This site on an immunoglobulin I-set domain-containing protein from Strongyloidea poses a mixed chemical problem. Its loops are rich in acidic side chains and exposed backbone, which need polar partners when they give up water, while a neighbouring helix offers a small nonpolar patch.

Target sequence: MPAPVIYGEPKIRSTENGSVFLEVVVTGADPTKTKWMLQGKELEQNECYIFSHSDEGGNRKKLTCEIKDFDKPLAGEYKAVFYSADGENSATFNVTAGSKVFSIA

Starting nanobody: QVQLQESGGGLVQPGGSLRLSCAASGSISSIDFMGWYRQPPGKQREWVATILNDGTIYYADSVKGRFAISRDNAKNTVYLQMNDLKPEDTAVYYCNAYRDQAKSWGQGTQVTVSS

Predicted structure:
């Protein structure tokens, strides 16, 4: 199975309730194997980090990481790593403490 | 697990001061940072200030110059000195601690700024 392919551009989205969403649409991935990383360190799903995925049609999966109650020390380089049976690919999200996180609204 | 207990809230007139305390207990040896959030009436919880283990401090723009976060390591306690309080500072104030990629929260302390 070929490595997964990114469809479109990865997105960083923030909400008024203080959450930041990292979103990427991929094809050819098993979404249940997705890993989320911050500065090279794998994140675990908990009350701070909520991982999800949804079908978008056409073998596309939207992979999502919600960062709850975002604050400046959580800024940094995030990465989604996604897998097929025989390959991997990744998307990088540069989440800043500045206008990018709080200017999407 | 980290347990957090806030104290020091109350009613104060505009221009007044309050000092909030947050005592941490439990599995505190690996806390990466601690901080304060607040939830104004009818609004979402918002970040206020954070202090890292190395002493680095961050503030929200709305409180810079008026609030000061500090820490007493011997007491495992973080403080928020709030000066020049305004009616818009009225909120339930929550302490948090970030440890092992997860946050712990206190139950909150009410601050009311009213003339």
């Amino acid at each position: 199975m070929p490595a997964p392919v990114i469809y479109g551009e990865p997105k960083i989205r923030s909400t008024e309730n203080g959450s930041v969403f990292l979103e990427v649409v991929v094809t050819g991935a098993d979404p249940t194997k997705t890993k989320w990383m911050l500065q090279g360190k794998e994140l675990e799903q908990n009350e701070c980090y909520i991982f999800s995925h949804s079908d978008e049609g056409g073998n596309r999966k939207k992979l999502t990481c919600e960062i709850k109650d975002f604050d400046k020390p959580l800024a940094g380089e995030y990465k989604a790593v996604f897998y097929s049976a025989d390959g991997e690919n990744s998307a990088t999200f540069n989440v800043t403490a500045g206008s990018k996180v709080f200017s999407i609204a | 697990q980290v347990q957090l207990q806030e104290s020091g809230g109350g009613l104060v007139q505009p221009g007044g001061s309050l000092r909030l305390s947050c005592a941490a207990s439990g599995s505190i040896s690996s806390i990466d940072f601690m901080g304060w959030y607040r939830q104004p009436p009818g609004k979402q919880r918002e970040w206020v200030a954070t202090i890292l283990n190395d002493g680095t401090i961050y503030y929200a723009d709305s409180v810079k110059g008026r609030f000061a976060i500090s820490r007493d390591n011997a007491k495992n306690t973080v403080y928020l000195q709030m000066n020049d309080l305004k009616p818009e500072d009225t909120a339930v104030y929550y302490c948090n601690a970030y440890r092992d990629q997860a946050k712990s929260w206190g139950q909150g302390t009410q601050v009311t700024v009213s003339s």

Residues are numbered sequentially along each chain, not by an antibody scheme, and every mutation is in the binder. All structures and outcomes were computed, and none was checked by experiment.

## Mutant 1: L52M, A102R, K103R

In CDR2, L52 rested against target P73. In CDR3, A102 grazed target N46 and C48, while K103 hydrogen-bonded to the target's D69 backbone and formed a salt bridge with its D71. Together, the mutations were predicted to improve binding, and this became the current lead.

M52 and R103 kept the old contacts, R103 also lay against target C48 and D69, and R102 gained a salt bridge to target E44. Binder F33 lost touch with target D71. The new charge pair probably helped, although no mutation was isolated here.

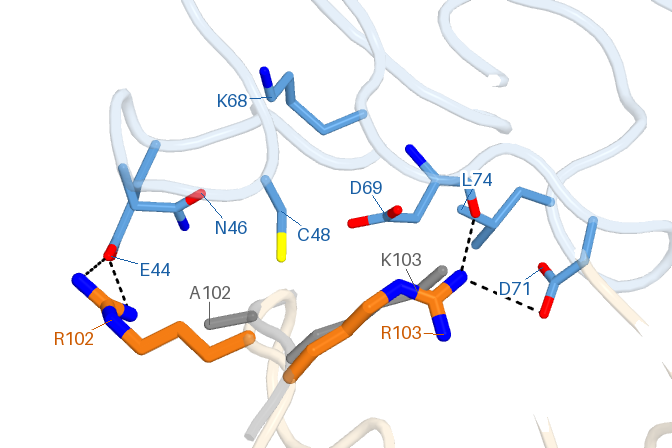
K103R and A102R near target E44, D69 and D71, with old side chains gray, new ones orange and target residues blue. Only one of the repeated predictions is pictured each time, with dashes for its possible hydrogen bonds; only those that persist from model to model count as bonds in the text.

## Mutant 2: Q101G

In CDR3, Q101 hydrogen-bonded to the backbone of target E42 and E44, touched target L43, and bonded through its own backbone to target N46. With glycine, computed binding fell sharply. No reliable pose emerged, perhaps because removing the side chain both released an anchor and loosened the loop.

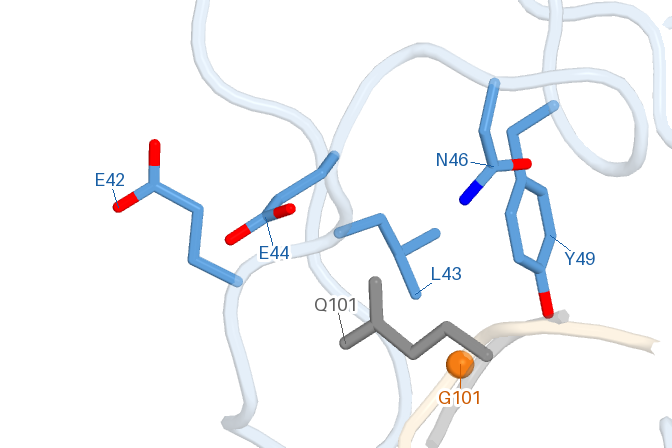
Q101G beside target E42, L43, E44 and N46.

## Mutant 3: R102N

R102 paired with target E44 and leaned on target N46. Asparagine made the modelled interaction weaker. It still reached N46 but lost the salt bridge, suggesting that arginine's length and charge were useful.

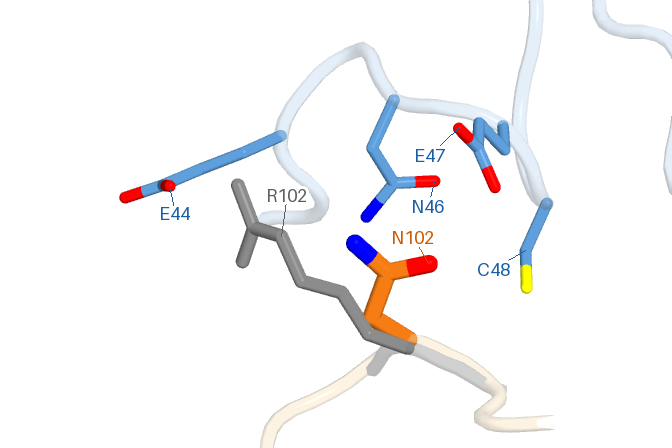
R102N beside target E44 and N46.

## Mutant 4: F33Y

F33, in CDR1, sat against target P73 and L74. Adding a hydroxyl raised computed binding greatly, giving a new lead. Y33 touched target P73 and D71 and hydrogen-bonded to the latter, which apparently outweighed losing its L74 contact and the packing of binder R103 against target D69.

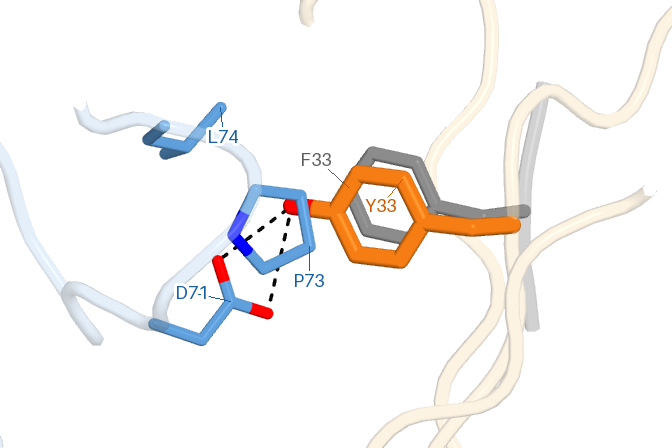
F33Y with target D71, P73 and L74.

## Mutant 5: Y98I, R103K

Y98, in CDR3, hydrogen-bonded to target Y49 and touched target L74, while R103 engaged target C48, D69 and D71. The pair was predicted to impair binding severely, and no dependable pose was found. Lysine had served at 103 in the starting design, which casts suspicion on Y98I without proving it responsible.

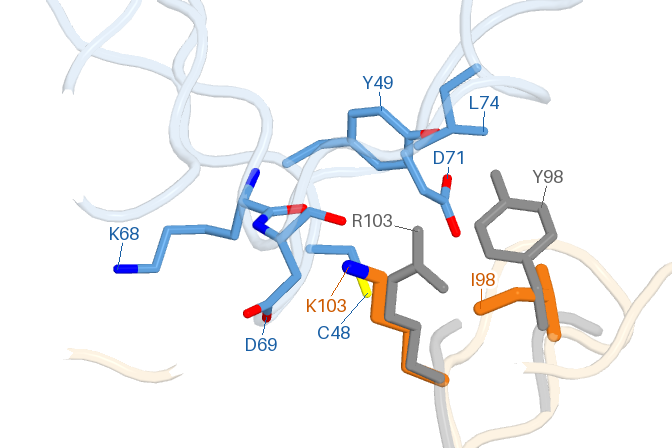
Y98I and R103K overlaid on the lead's pose, near target Y49, D71 and L74.

## Mutant 6: T50N, D100N

T50, in CDR2, contacted target P73, and D100, in CDR3, formed a salt bridge with target K41. The modelled interaction got stronger, and both mutations joined the current lead.

N50 kept the proline contact and added a hydrogen bond to target D71, whereas N100 had no lasting partner. The new bond may have outweighed the lost bridge, but the mutations were not tested separately.

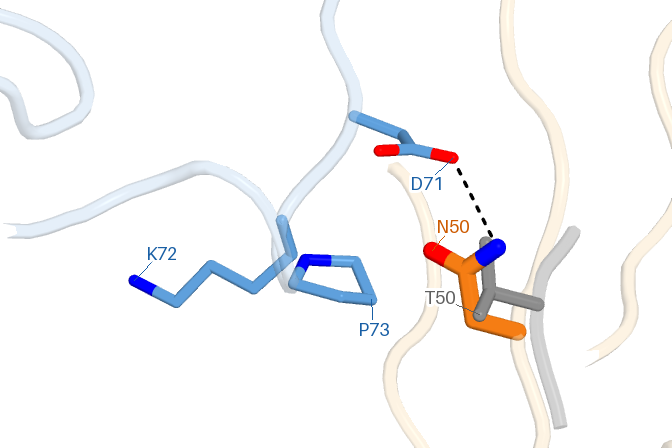
T50N with target D71, K72 and P73.

## Mutant 7: Y58N, Q101D

Y58, in CDR2, covered target K72 and P73. Q101 held the target's E42 and E44 backbone and touched its L43 and Y49. Computed binding went down steeply.

N58 lost P73, and binder N50 lost its packing against target D71. D101 gained a salt bridge to target K41 but dropped the bonds to E42 and E44, plausibly because a carboxylate cannot donate hydrogen bonds. Either mutation could have been responsible.

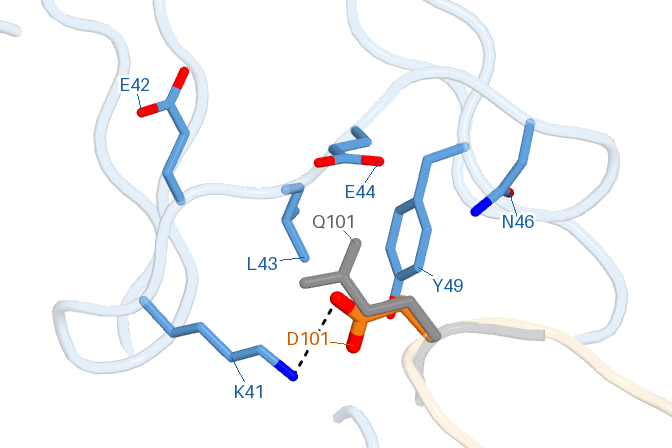
Q101D among target K41, E42 and E44.

## Mutant 8: Q101F

An aromatic ring replaced the amide that bonded to the target's E42 and E44 backbone. The modelled interaction became much weaker. F101 settled against target K41, L43 and Y49 and kept the backbone bond to target N46, so nonpolar contact seemed a poor substitute for the amide's hydrogen bonds.

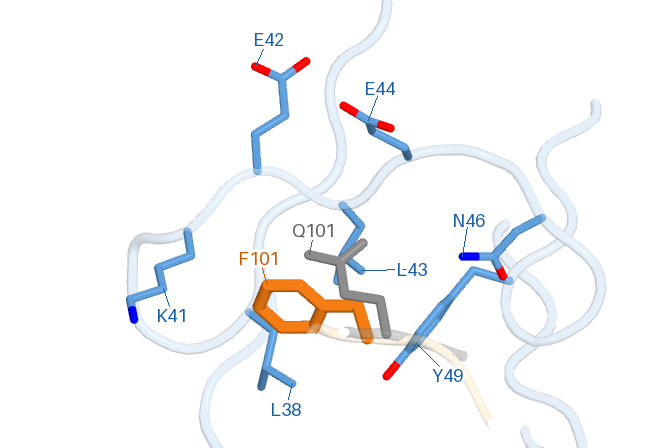
Q101F among target K41, L43 and Y49.

## Mutant 9: R103W

R103 touched the target's C48, bonded to its D69 backbone and paired with its D71. Tryptophan was predicted to impair binding heavily. The binder could not be placed with confidence, and a bulky neutral ring probably suited this acidic spot poorly.

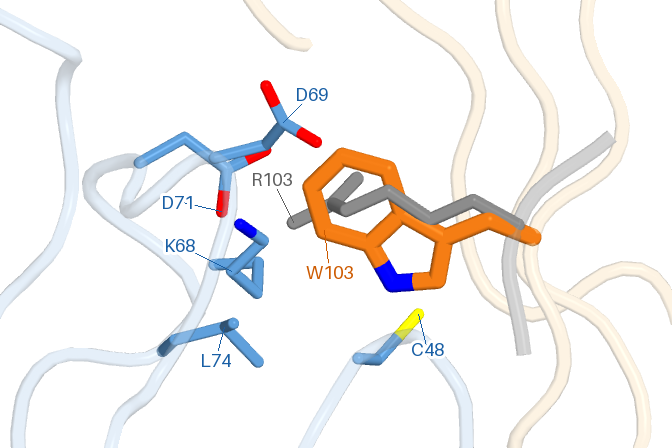
R103W overlaid on the lead's pose, near target C48, D69 and D71.

## Mutant 10: Y33I, Q101F

Y33 hydrogen-bonded to target D71, and Q101 to the target's E42 and E44 backbone. Computed binding dropped far below that of the current lead, with no trustworthy pose. Q101F had been costly alone, so the share due to isoleucine remained unclear.

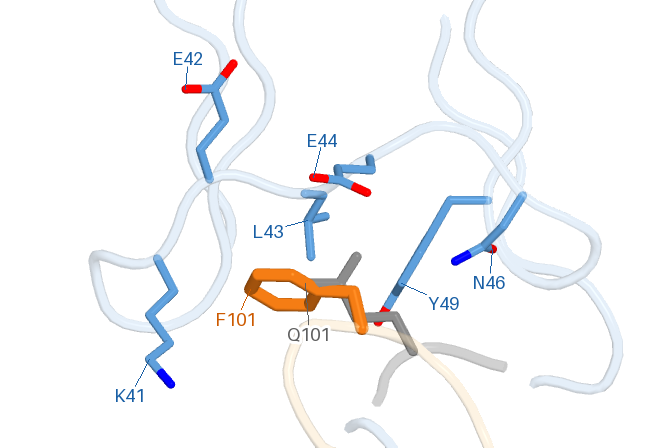
Q101F near target E42, L43 and E44.

## Mutant 11: Y33G, Y58K, R103F

Y33 and R103 converged on target D71, while Y58 lay over target K72 and P73. The combination greatly weakened the modelled interaction and left the pose uncertain. Stripping partners from D71 was a likely cause, and lysine near K72 may have added repulsion.

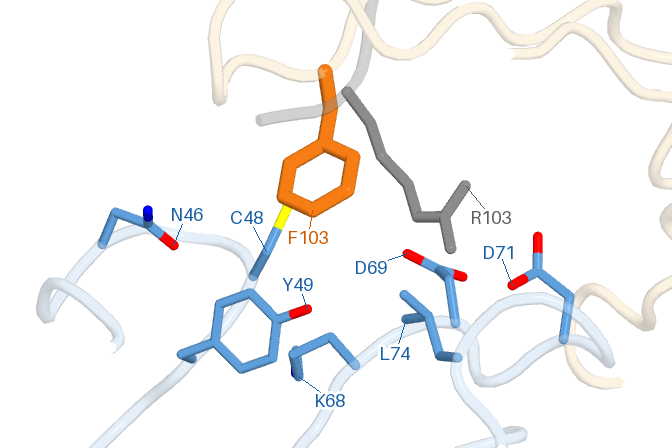
R103F overlaid on the lead's pose, near target C48, D69 and D71.

## Mutant 12: Y33Q, Y98W, R102L

The original side chains made polar links to target D71, Y49 and E44, respectively. A large loss of binding was predicted. Without a credible pose, contacts could not explain it, although leucine could not have preserved the salt bridge.

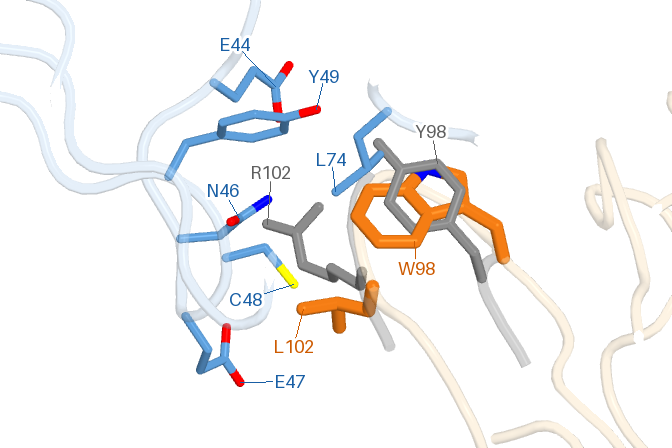
Y98W and R102L with target E44, Y49 and L74.

## Mutant 13: Y33G

This mutation removed only the side chain that met target D71 and P73. Computed binding plunged, and the model found no convincing arrangement. Losing this tyrosine was thus enough by itself, consistent with a role as an anchor.

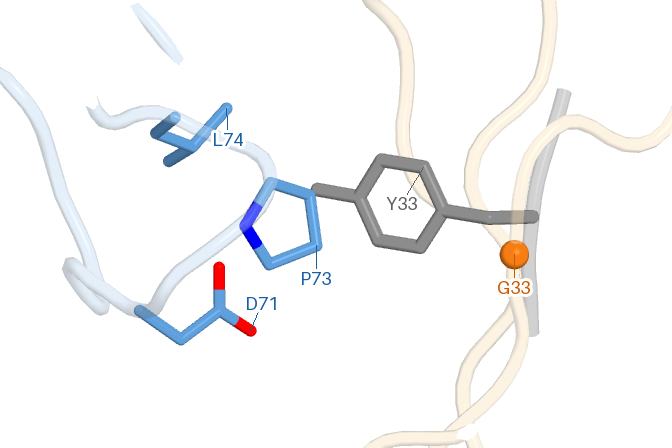
Y33G beside target D71, P73 and L74.

## Mutant 14: R103A

The arginine that reached target C48, D69 and D71 was cut back to a methyl group. The modelled interaction got far weaker, with no well-defined pose. Since alanine and tryptophan both fared badly, lost charge and hydrogen bonding seemed a better explanation than crowding alone.

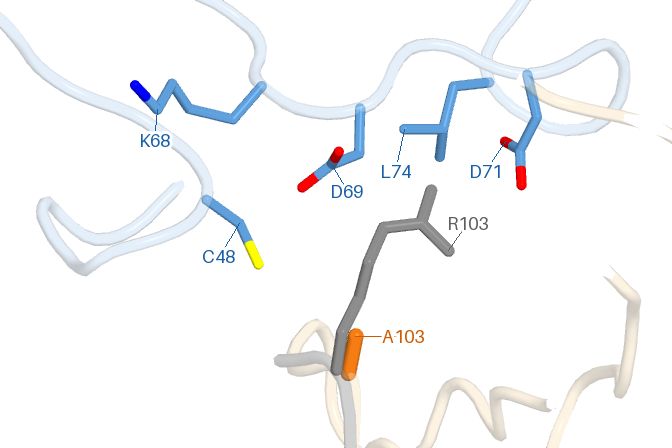
R103A overlaid on the lead's pose, near target C48, D69 and D71.

## Mutant 15: Y33L

Y33 rested on target P73 while bonding to target D71. Leucine was predicted to impair binding substantially. It retained only the proline contact, suggesting that hydrophobicity met just part of this position's needs.

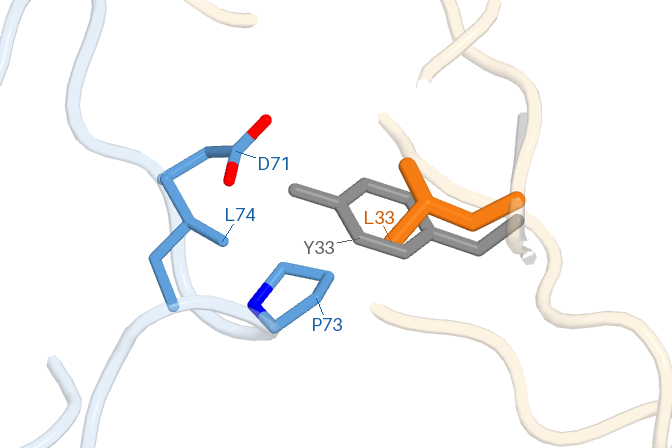
Y33L beside target D71, P73 and L74.

## Mutant 16: Y98F, Q101R, R102Q

Y98 bonded to target Y49, Q101 to the target's E42 and E44 backbone, and R102 to the target's E44 side chain. Computed binding went down by a wide margin.

All these links vanished, although F98 still touched target L74. R101 put positive charge near target K41, Q102 only brushed target N46, and binder R103 lost contact with target C48. Lost polar bonds and repulsion may both have contributed.

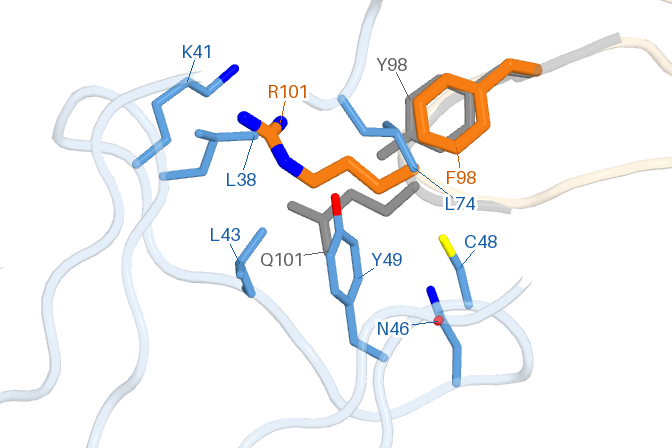
Q101R and Y98F with target K41, L43, Y49 and L74.

## Mutant 17: Y33K, Y58H, R103D

Y33 and R103 held target D71, and Y58 contacted target K72 and P73. The modelled interaction weakened drastically, and no pose could be trusted. Aspartate at 103 would probably repel target D69 and D71, though its effect was not isolated.

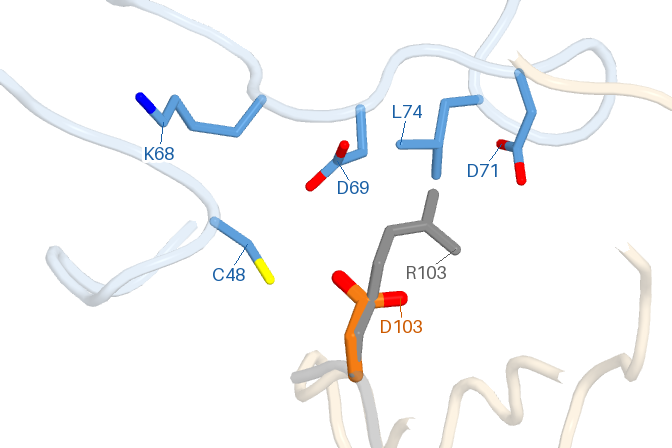
R103D overlaid on the lead's pose, near target K68, D69 and D71.

## What the predictions favored

The best design was mutant 6, carrying F33Y, T50N, L52M, D100N, A102R and K103R. Its predicted binding was far better than that of the starting nanobody, and its interface was modelled with confidence.

Final sequence: QVQLQESGGGLVQPGGSLRLSCAASGSISSIDYMGWYRQPPGKQREWVANIMNDGTIYYADSVKGRFAISRDNAKNTVYLQMNDLKPEDTAVYYCNAYRNQRRSWGQGTQVTVSS

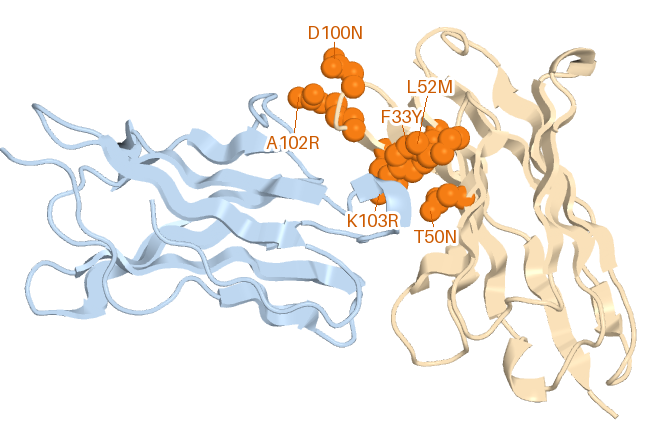
The final complex, with the target pale blue, the binder pale orange and side chains that differ from the start as orange spheres.

The predictions favored surrounding target D71 with hydrogen-bond donors: binder Y33, N50 and positively charged R103, alongside framework Y37. Binder M52 and Y58 covered target P73. The framework also supplied R45 and W105 against target D69, and W47 against target D71 and K72, though these positions were never varied.

Along CDR3, the models preferred glutamine at 101 for the target's exposed backbone and arginine at 102 for target E44. Tyrosine at 98 suited target Y49 and L74, although the evidence there, as at 50, 52 and 58, came only from combined mutations.

The changes to avoid, by these predictions, were small or aliphatic residues at 33, loss of positive charge at 102 or 103, and replacement of the amide at 101. This target favored precisely placed donors for its acids and backbone, supported by nonpolar contact over its helix.